The starting design is a 122-residue nanobody that sits against a ferredoxin family protein from Eubacteriales, using all three CDRs and a little framework. Every structure and binding change here is computed by a model that evaluates predicted interfaces, and none is measured.

Target: MNKVDIVSKYCKGCGYCINFCPKKLLKMGNERNMKGHFFPYIEQVEKCIGCQNCVTICPEGAIEFYKEAQDNG

Starting nanobody: QVQLVESGGGLVQAGASLRLSCAASGSIDDYDHPVMGWYRQAPGKQRELVAAIMIDSGRTNYADSVKGRFTISRDRAKNMVYLQMNSLKPEDTAVYYCNFLGTPDYPMYESWGQGTQVTVSS

The two are predicted to dock like this:
């Protein structure tokens, strides 16, 4: 299962990750972090294809991707 | 503000190569964290990302359909971005657009080129 975490304290609200998500799962939220910047949230994470565009494009390194283990052995 | 001019499109046979160029001009230095890239739009389809490059770091991002065949690169001194397209297929036929993104402390700035047609005959 793909998992995408936004580390809101690093985000400066540029919107690049929203722009580069091919499934359009990231949206700009309406909350501000401690520096006063809006930051995004992810919807419908089960539709994430694991492309990691959002991680790659973020200039602040605010997005983390992992694939949670669903090992059969 | 940033202006983008594409060049290098054309009609080629499947298996051929083309190199697209995008020249950026204007107030490029007014923007932080510049990202430049190429999108394409085939008839009846939505515009899709092909490749992007973060200008400062050189980190790149590619659509799965072009990985291993296309290479994006930059010449920072000339404000140029290139797309080397190898092993072209008919499904690569599209208008290719250069894109510029800039920010970080203001709303994202986005600019587009006029587009250049790439046609790959079977």

Numbering runs sequentially along each chain, without an antibody scheme. CDR3 gathers around the target's helical Y16: binder L101 and T103 lie against it, M108 touches it and target N19, and the backbone at 101 to 103 hydrogen-bonds to it. In CDR1, H33 reaches target Y16, P59 and E60, while V35 meets Y16 and I57. Framework L49 and CDR2 A52 cover target F20, and CDR2 M54 and N61 meet target I57 and N53, respectively. Each candidate is built on and compared with the best design so far, which I call the template.

My guess from the prediction is that L101R with M108A, both in CDR3, weakens binding. No reliable pose emerges. Leucine covered target Y16 and F20, and methionine touched Y16 and N19. Adding charge beside those rings while trimming a neighbor probably costs hydrophobic contact, though the two effects can't be separated.

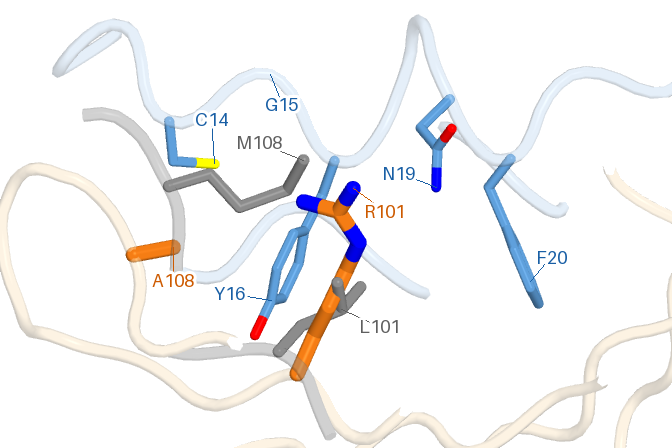
L101R and M108A near target Y16, N19 and F20, with old side chains gray, new ones orange and target residues blue. Each close-up shows one of several predicted models, with close polar atoms joined by dashes; the discussion ignores those that don't recur across predictions.

N61P in CDR2: a better binder, as modelled. Asparagine made a hydrogen bond to target N53, whereas proline nestles against N53, T56 and I57. Binder Y39 gains a hydrogen bond to target N19 and M54 reaches target P59, although G102 loses its backbone bond to Y16. A compact, rigid ring seems to suit this helix better than one polar link. This becomes the template.

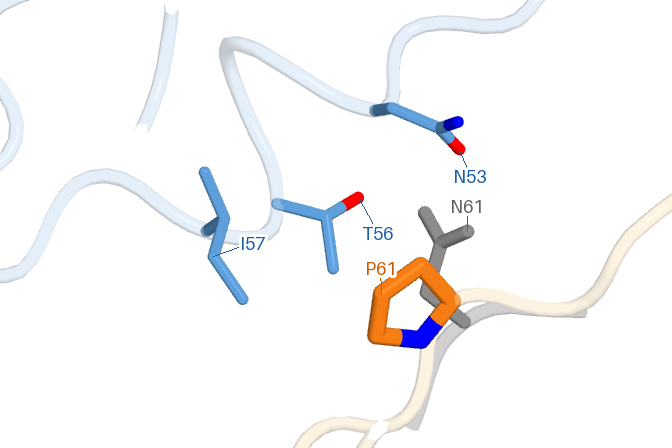
N61P beside target N53, T56 and I57.

The V35Y, R59Y, Y106S variant should bind much less tightly than the template, and the model cannot place it with confidence. V35 in CDR1 fitted among target Y16, F20 and I57, where tyrosine may be too large. R59 in CDR2 bonded to the backbone of target T56, and Y106 in CDR3 rested on target G13, G15 and M28. Any of the three changes could be responsible.

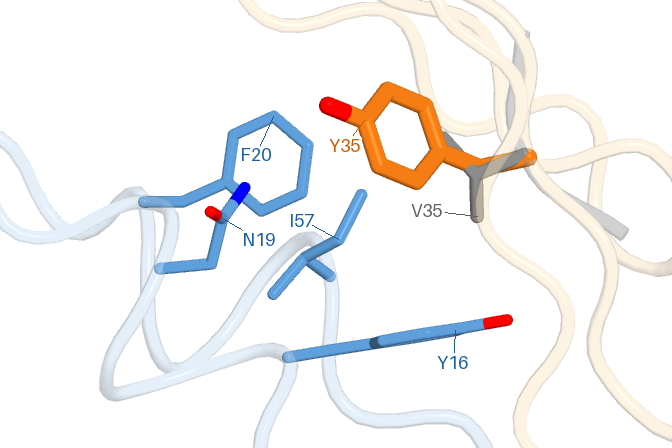
V35Y laid onto the earlier design's pose, with target Y16, N19, F20 and I57.

For P61N, L101I and E110D together, the computed verdict is strongly destabilizing for binding. There is no trustworthy pose to inspect. Restoring asparagine undoes the helpful proline, and isoleucine moves a branch closer to the backbone beside target Y16 and F20. E110 in CDR3 only grazed target N19, so I suspect the other two, without proof.

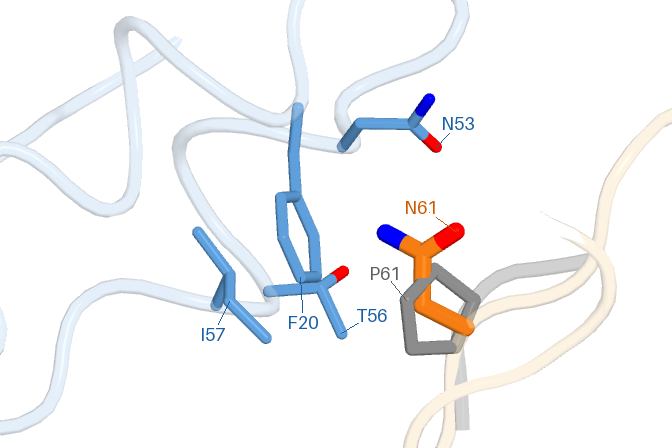
P61N near target F20, N53, T56 and I57.

With D105E and Y106H in CDR3, the binder is predicted to be looser than the template. Aspartate brushed target G13 and C14, while glutamate finds no lasting partner. Histidine only skims target K12, G13 and C14, giving up tyrosine's fit against G13, G15 and M28. Binder V35 also leaves target F20. The smaller, more polar ring may cover this loop less well.

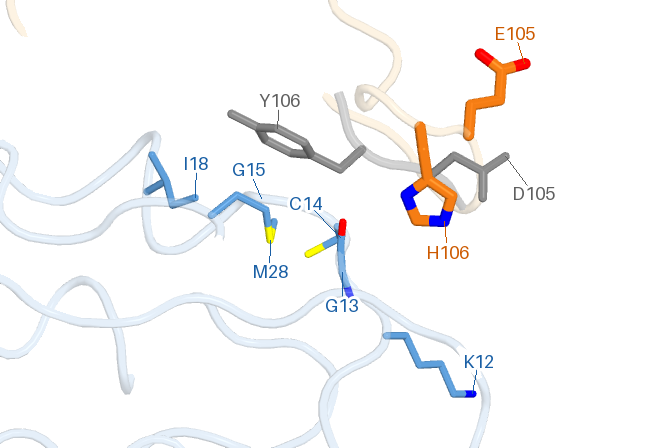
Y106H and D105E along target K12 to G15, with M28.

I expect T60I with M108Y to strengthen binding greatly. Tyrosine keeps methionine's contacts with target G15, Y16 and N19 and adds a hydrogen bond to N19, plausibly because it offers both a broad face and a polar group. In CDR2, isoleucine just reaches target T56, where threonine had no steady partner.

Nearby, binder P61 gains target F20, and framework Y62 meets target C51 and makes a backbone hydrogen bond to N53. The M54 contact with target P59 and the R59 bond to target T56 disappear. Neither substitution is tried alone, so they share the credit, and both enter the template.

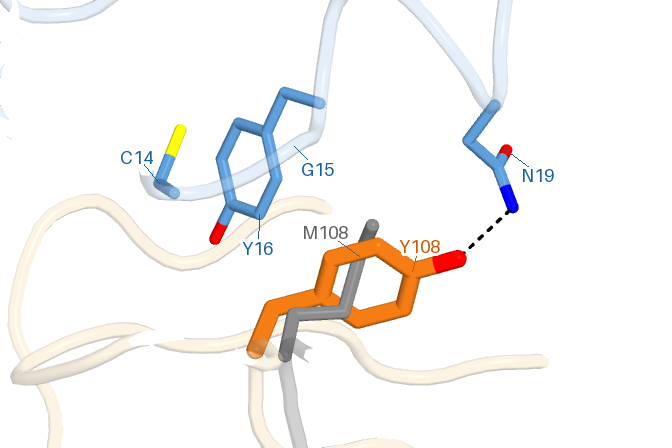
M108Y against target C14, G15, Y16 and N19.

Y106G alone: a far worse binder in the prediction. The tyrosine lay across target G13, C14, G15 and M28, and without it no dependable pose appears. Glycine removes that surface and makes the backbone more flexible, either of which could unsettle this version of CDR3.

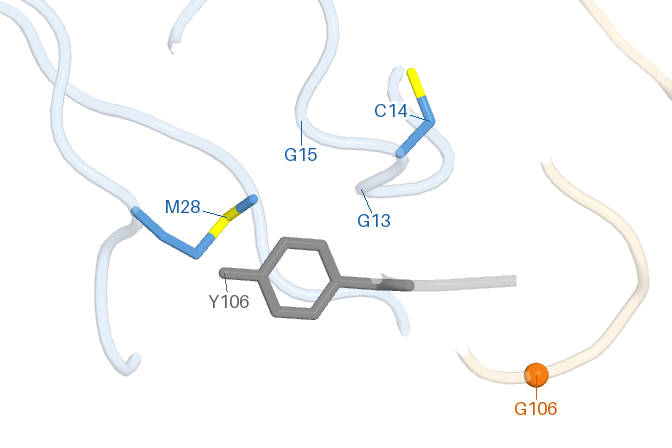
Y106G laid onto the earlier design's pose, with target G13, C14, G15 and M28.

The H33T variant is expected to bind much more weakly than the template. Threonine keeps histidine's backbone bond to target Y16 and its contact with P59, and even adds packing and another hydrogen bond with Y16. Binder M54 and R59 regain their earlier contacts, while Y62 loses target C51. These changes don't explain so large a drop, and they show that extra contacts need not mean a better design.

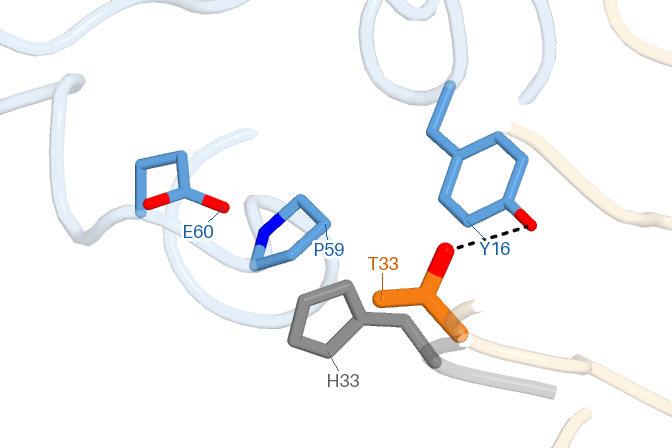
H33T near target Y16, P59 and E60.

On I60E plus P61R, the model's verdict is destabilizing for binding. Glutamate loses isoleucine's light touch on target T56. Arginine hydrogen-bonds to target N53 and T56 but abandons proline's contacts with F20 and I57, and binder Y62 lets go of target C51 and N53. Trading nonpolar contact for polar links appears to be a poor bargain here.

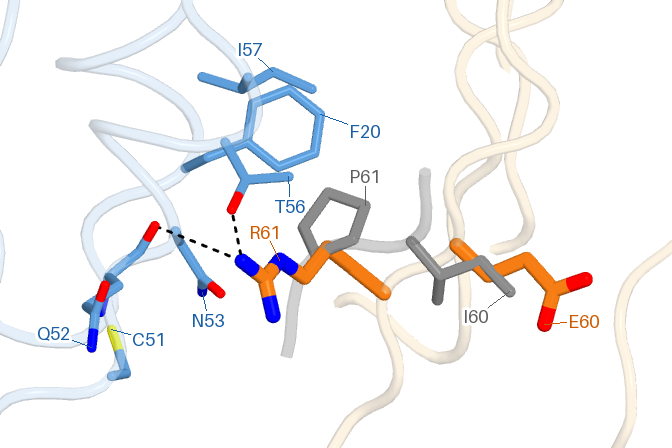
P61R and I60E near target F20, N53, T56 and I57.

G102S with Y108H gives a binder predicted to be much looser than the template. Serine hardly touches target Y16, to which glycine made a backbone bond. Histidine still meets target Y16 and N19 but loses G15 and the N19 hydrogen bond, perhaps for lack of reach. Binder Y106 swaps packing on target G13 for a backbone bond, and Y62 again loses target C51 and N53.

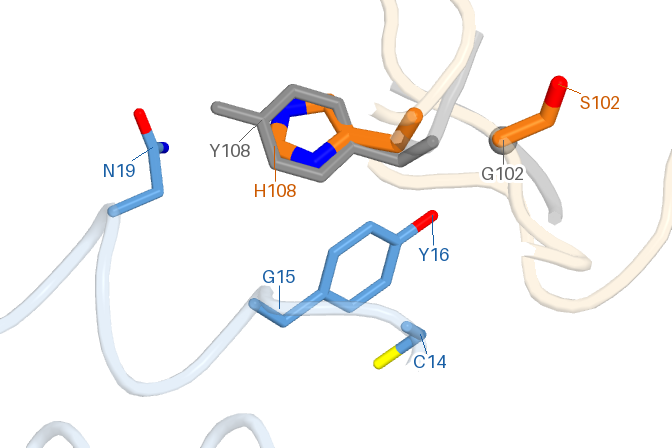
Y108H and G102S beside target C14, G15, Y16 and N19.

My reading of the model is that L101I, Y106G and Y108M together weaken binding sharply. Isoleucine still touches target Y16 and F20 but lacks leucine's backbone bond, and glycine only grazes the K12 to C14 loop. Methionine makes a backbone bond with target C14 yet gives up the N19 bond. Binder P61 and Y62 shed contacts too, so the damage seems spread across the interface.

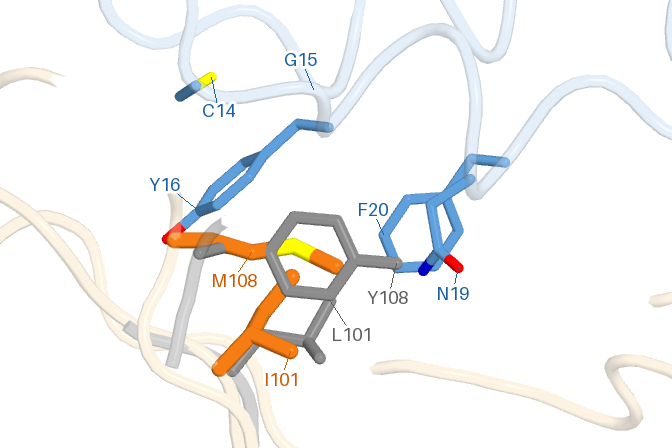
Y108M and L101I near target C14 to Y16, N19 and F20.

L101Y: a much poorer binder, by prediction. No convincing pose is found. Leucine sat against both target Y16 and F20, and a larger, stiffer ring probably can't fit the same space. Being aromatic is apparently not enough to suit an aromatic patch.

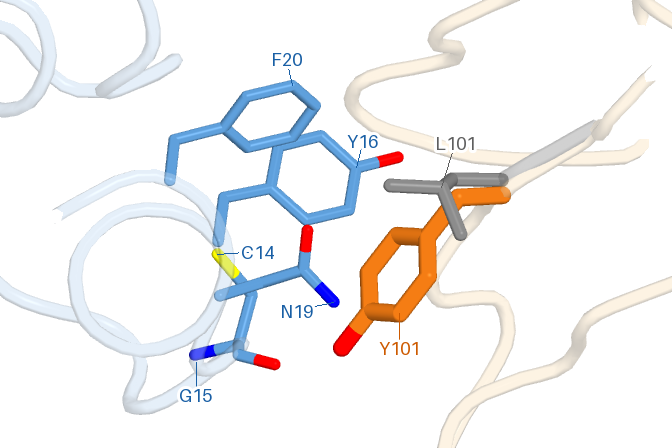
L101Y laid onto the earlier design's pose, with target Y16, N19 and F20.

The G102S variant, this time on its own, should hold the target far less tightly than the template. The backbone bond to target Y16 survives, but binder Y62 loses target C51 and N53. The local contacts don't account for this. Glycine may allow a backbone shape or close approach that a side chain disturbs, and this substitution could be enough to explain the earlier result with Y108H.

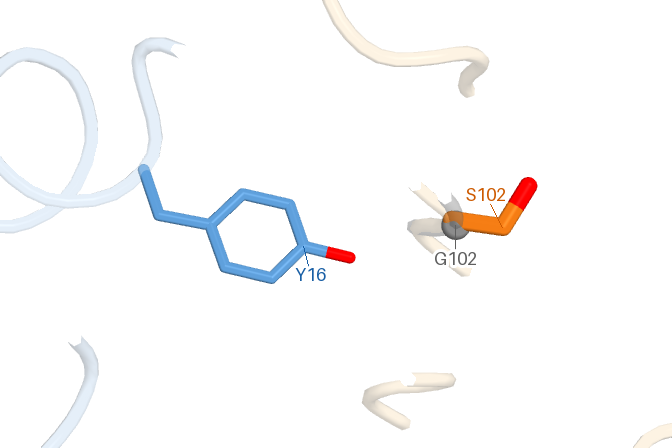
G102S next to target Y16.

For L101M, the predicted verdict is roughly neutral for binding. Methionine reproduces leucine's backbone bond to target Y16 and its packing against Y16 and F20. A flexible, nonpolar chain of similar size seems acceptable here. With no clear gain, the template keeps leucine.

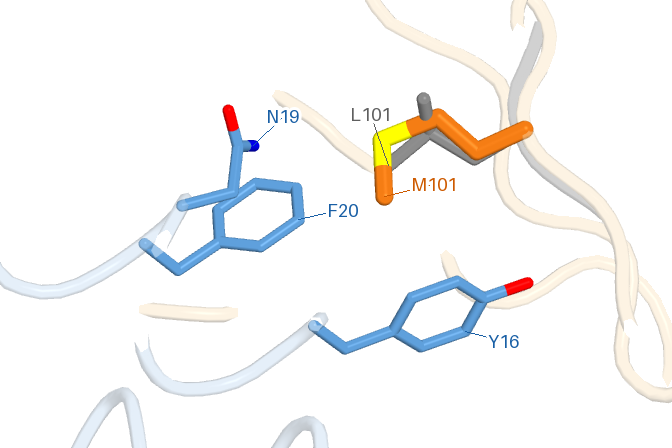
L101M against target Y16, N19 and F20.

With D29A, P104R and Y106G, the binder comes out likely tighter than the template in the model. Neither position 29 in CDR1 nor 104 in CDR3 holds a steady target contact, before or after. Glycine merely brushes target K12, G13 and C14, while binder M54 gains target T56 and P61 loses N53.

Since Y106G alone fared so badly, one or both of its companions must be compensating, and the contacts don't show how. Removing a proline might let CDR3 settle differently, or the more positive net charge might help. All three carry forward.

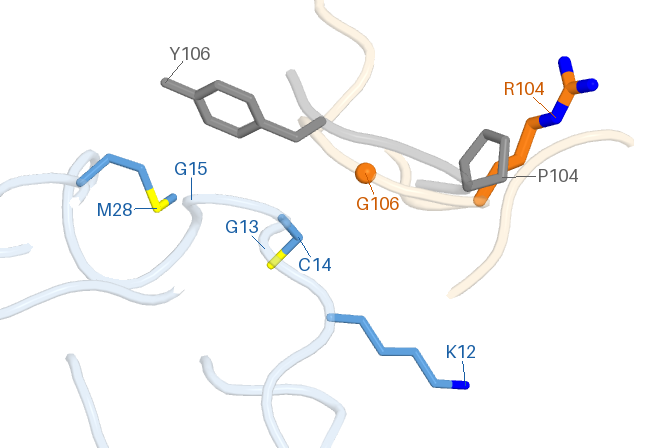
Y106G and P104R near target K12 to G15 and M28.

My guess, going by the model, is that L101K weakens binding severely. Leucine's contacts with target Y16 and F20 give way to an uncertain pose. Lysine is about as long and flexible as the tolerated methionine, which points to its charge as the problem beside these rings.

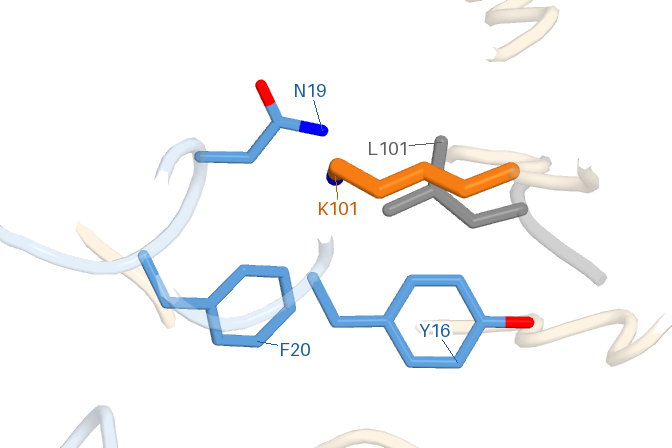
L101K near target Y16, N19 and F20.

G102N with Y108H: a far worse predicted binder. Asparagine keeps the backbone bond to target Y16. Histidine retains the backbone pairing with target C14 that Y108 has in this template and adds another bond there, but loses N19 altogether. Binder M54 also leaves target T56. New links to target K12, a salt bridge from D105 and a backbone bond from G106, apparently don't make up for replacing the glycine and tyrosine.

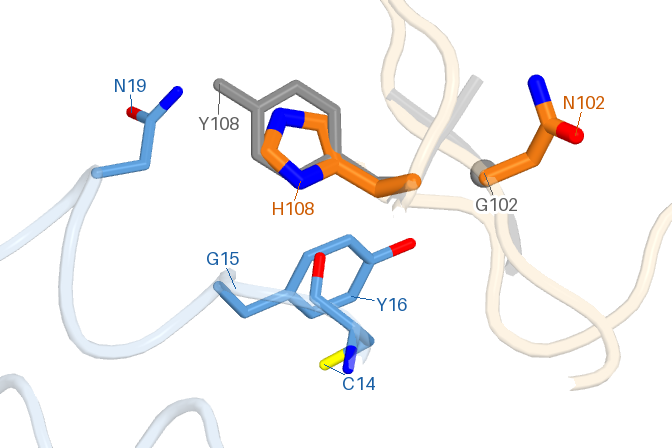
Y108H and G102N beside target C14, G15, Y16 and N19.

The best design overall carries D29A, T60I, N61P, P104R, Y106G and M108Y. It has a confidently modelled interface and is predicted to bind far better than the start.

Final nanobody: QVQLVESGGGLVQAGASLRLSCAASGSIADYDHPVMGWYRQAPGKQRELVAAIMIDSGRIPYADSVKGRFTISRDRAKNMVYLQMNSLKPEDTAVYYCNFLGTRDGPYYESWGQGTQVTVSS

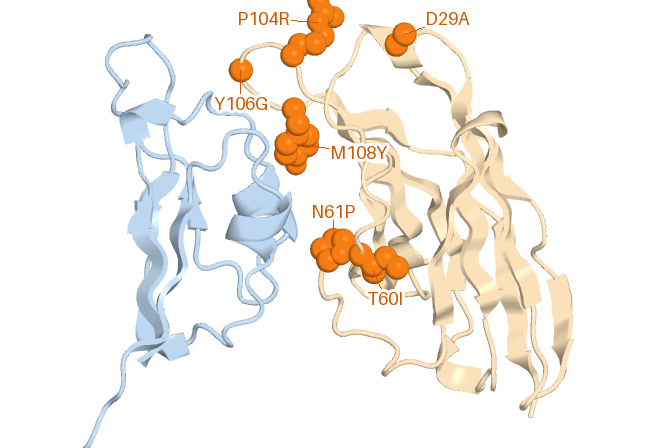
The whole final complex, with the target pale blue, the binder pale orange and side chains that differ from the start as orange spheres.

The predictions favor a binder that covers target Y16 and F20 with snug, nonpolar side chains. That means leucine or methionine at binder 101, supported by V35, L49 and A52, with H33 and G102 retained for the backbone bonds to Y16. At 108 they favor tyrosine, which spans target C14 to Y16 and joins binder Y39 in hydrogen-bonding to N19. On the other side of the site, they favor proline at 61 against target F20, M54 against T56 and I57, and Y62 reaching P22, I49, C51 and N53.

They argue against charge or a bulky ring at 101, serine and probably asparagine at 102, threonine at 33, and a charged pair at 60 and 61. Position 106 depends on context: tyrosine is preferred in the earlier templates, and glycine comes out ahead only alongside D29A and P104R. New hydrogen bonds or salt bridges are not favored when they come at the expense of the fit around this target's two helices.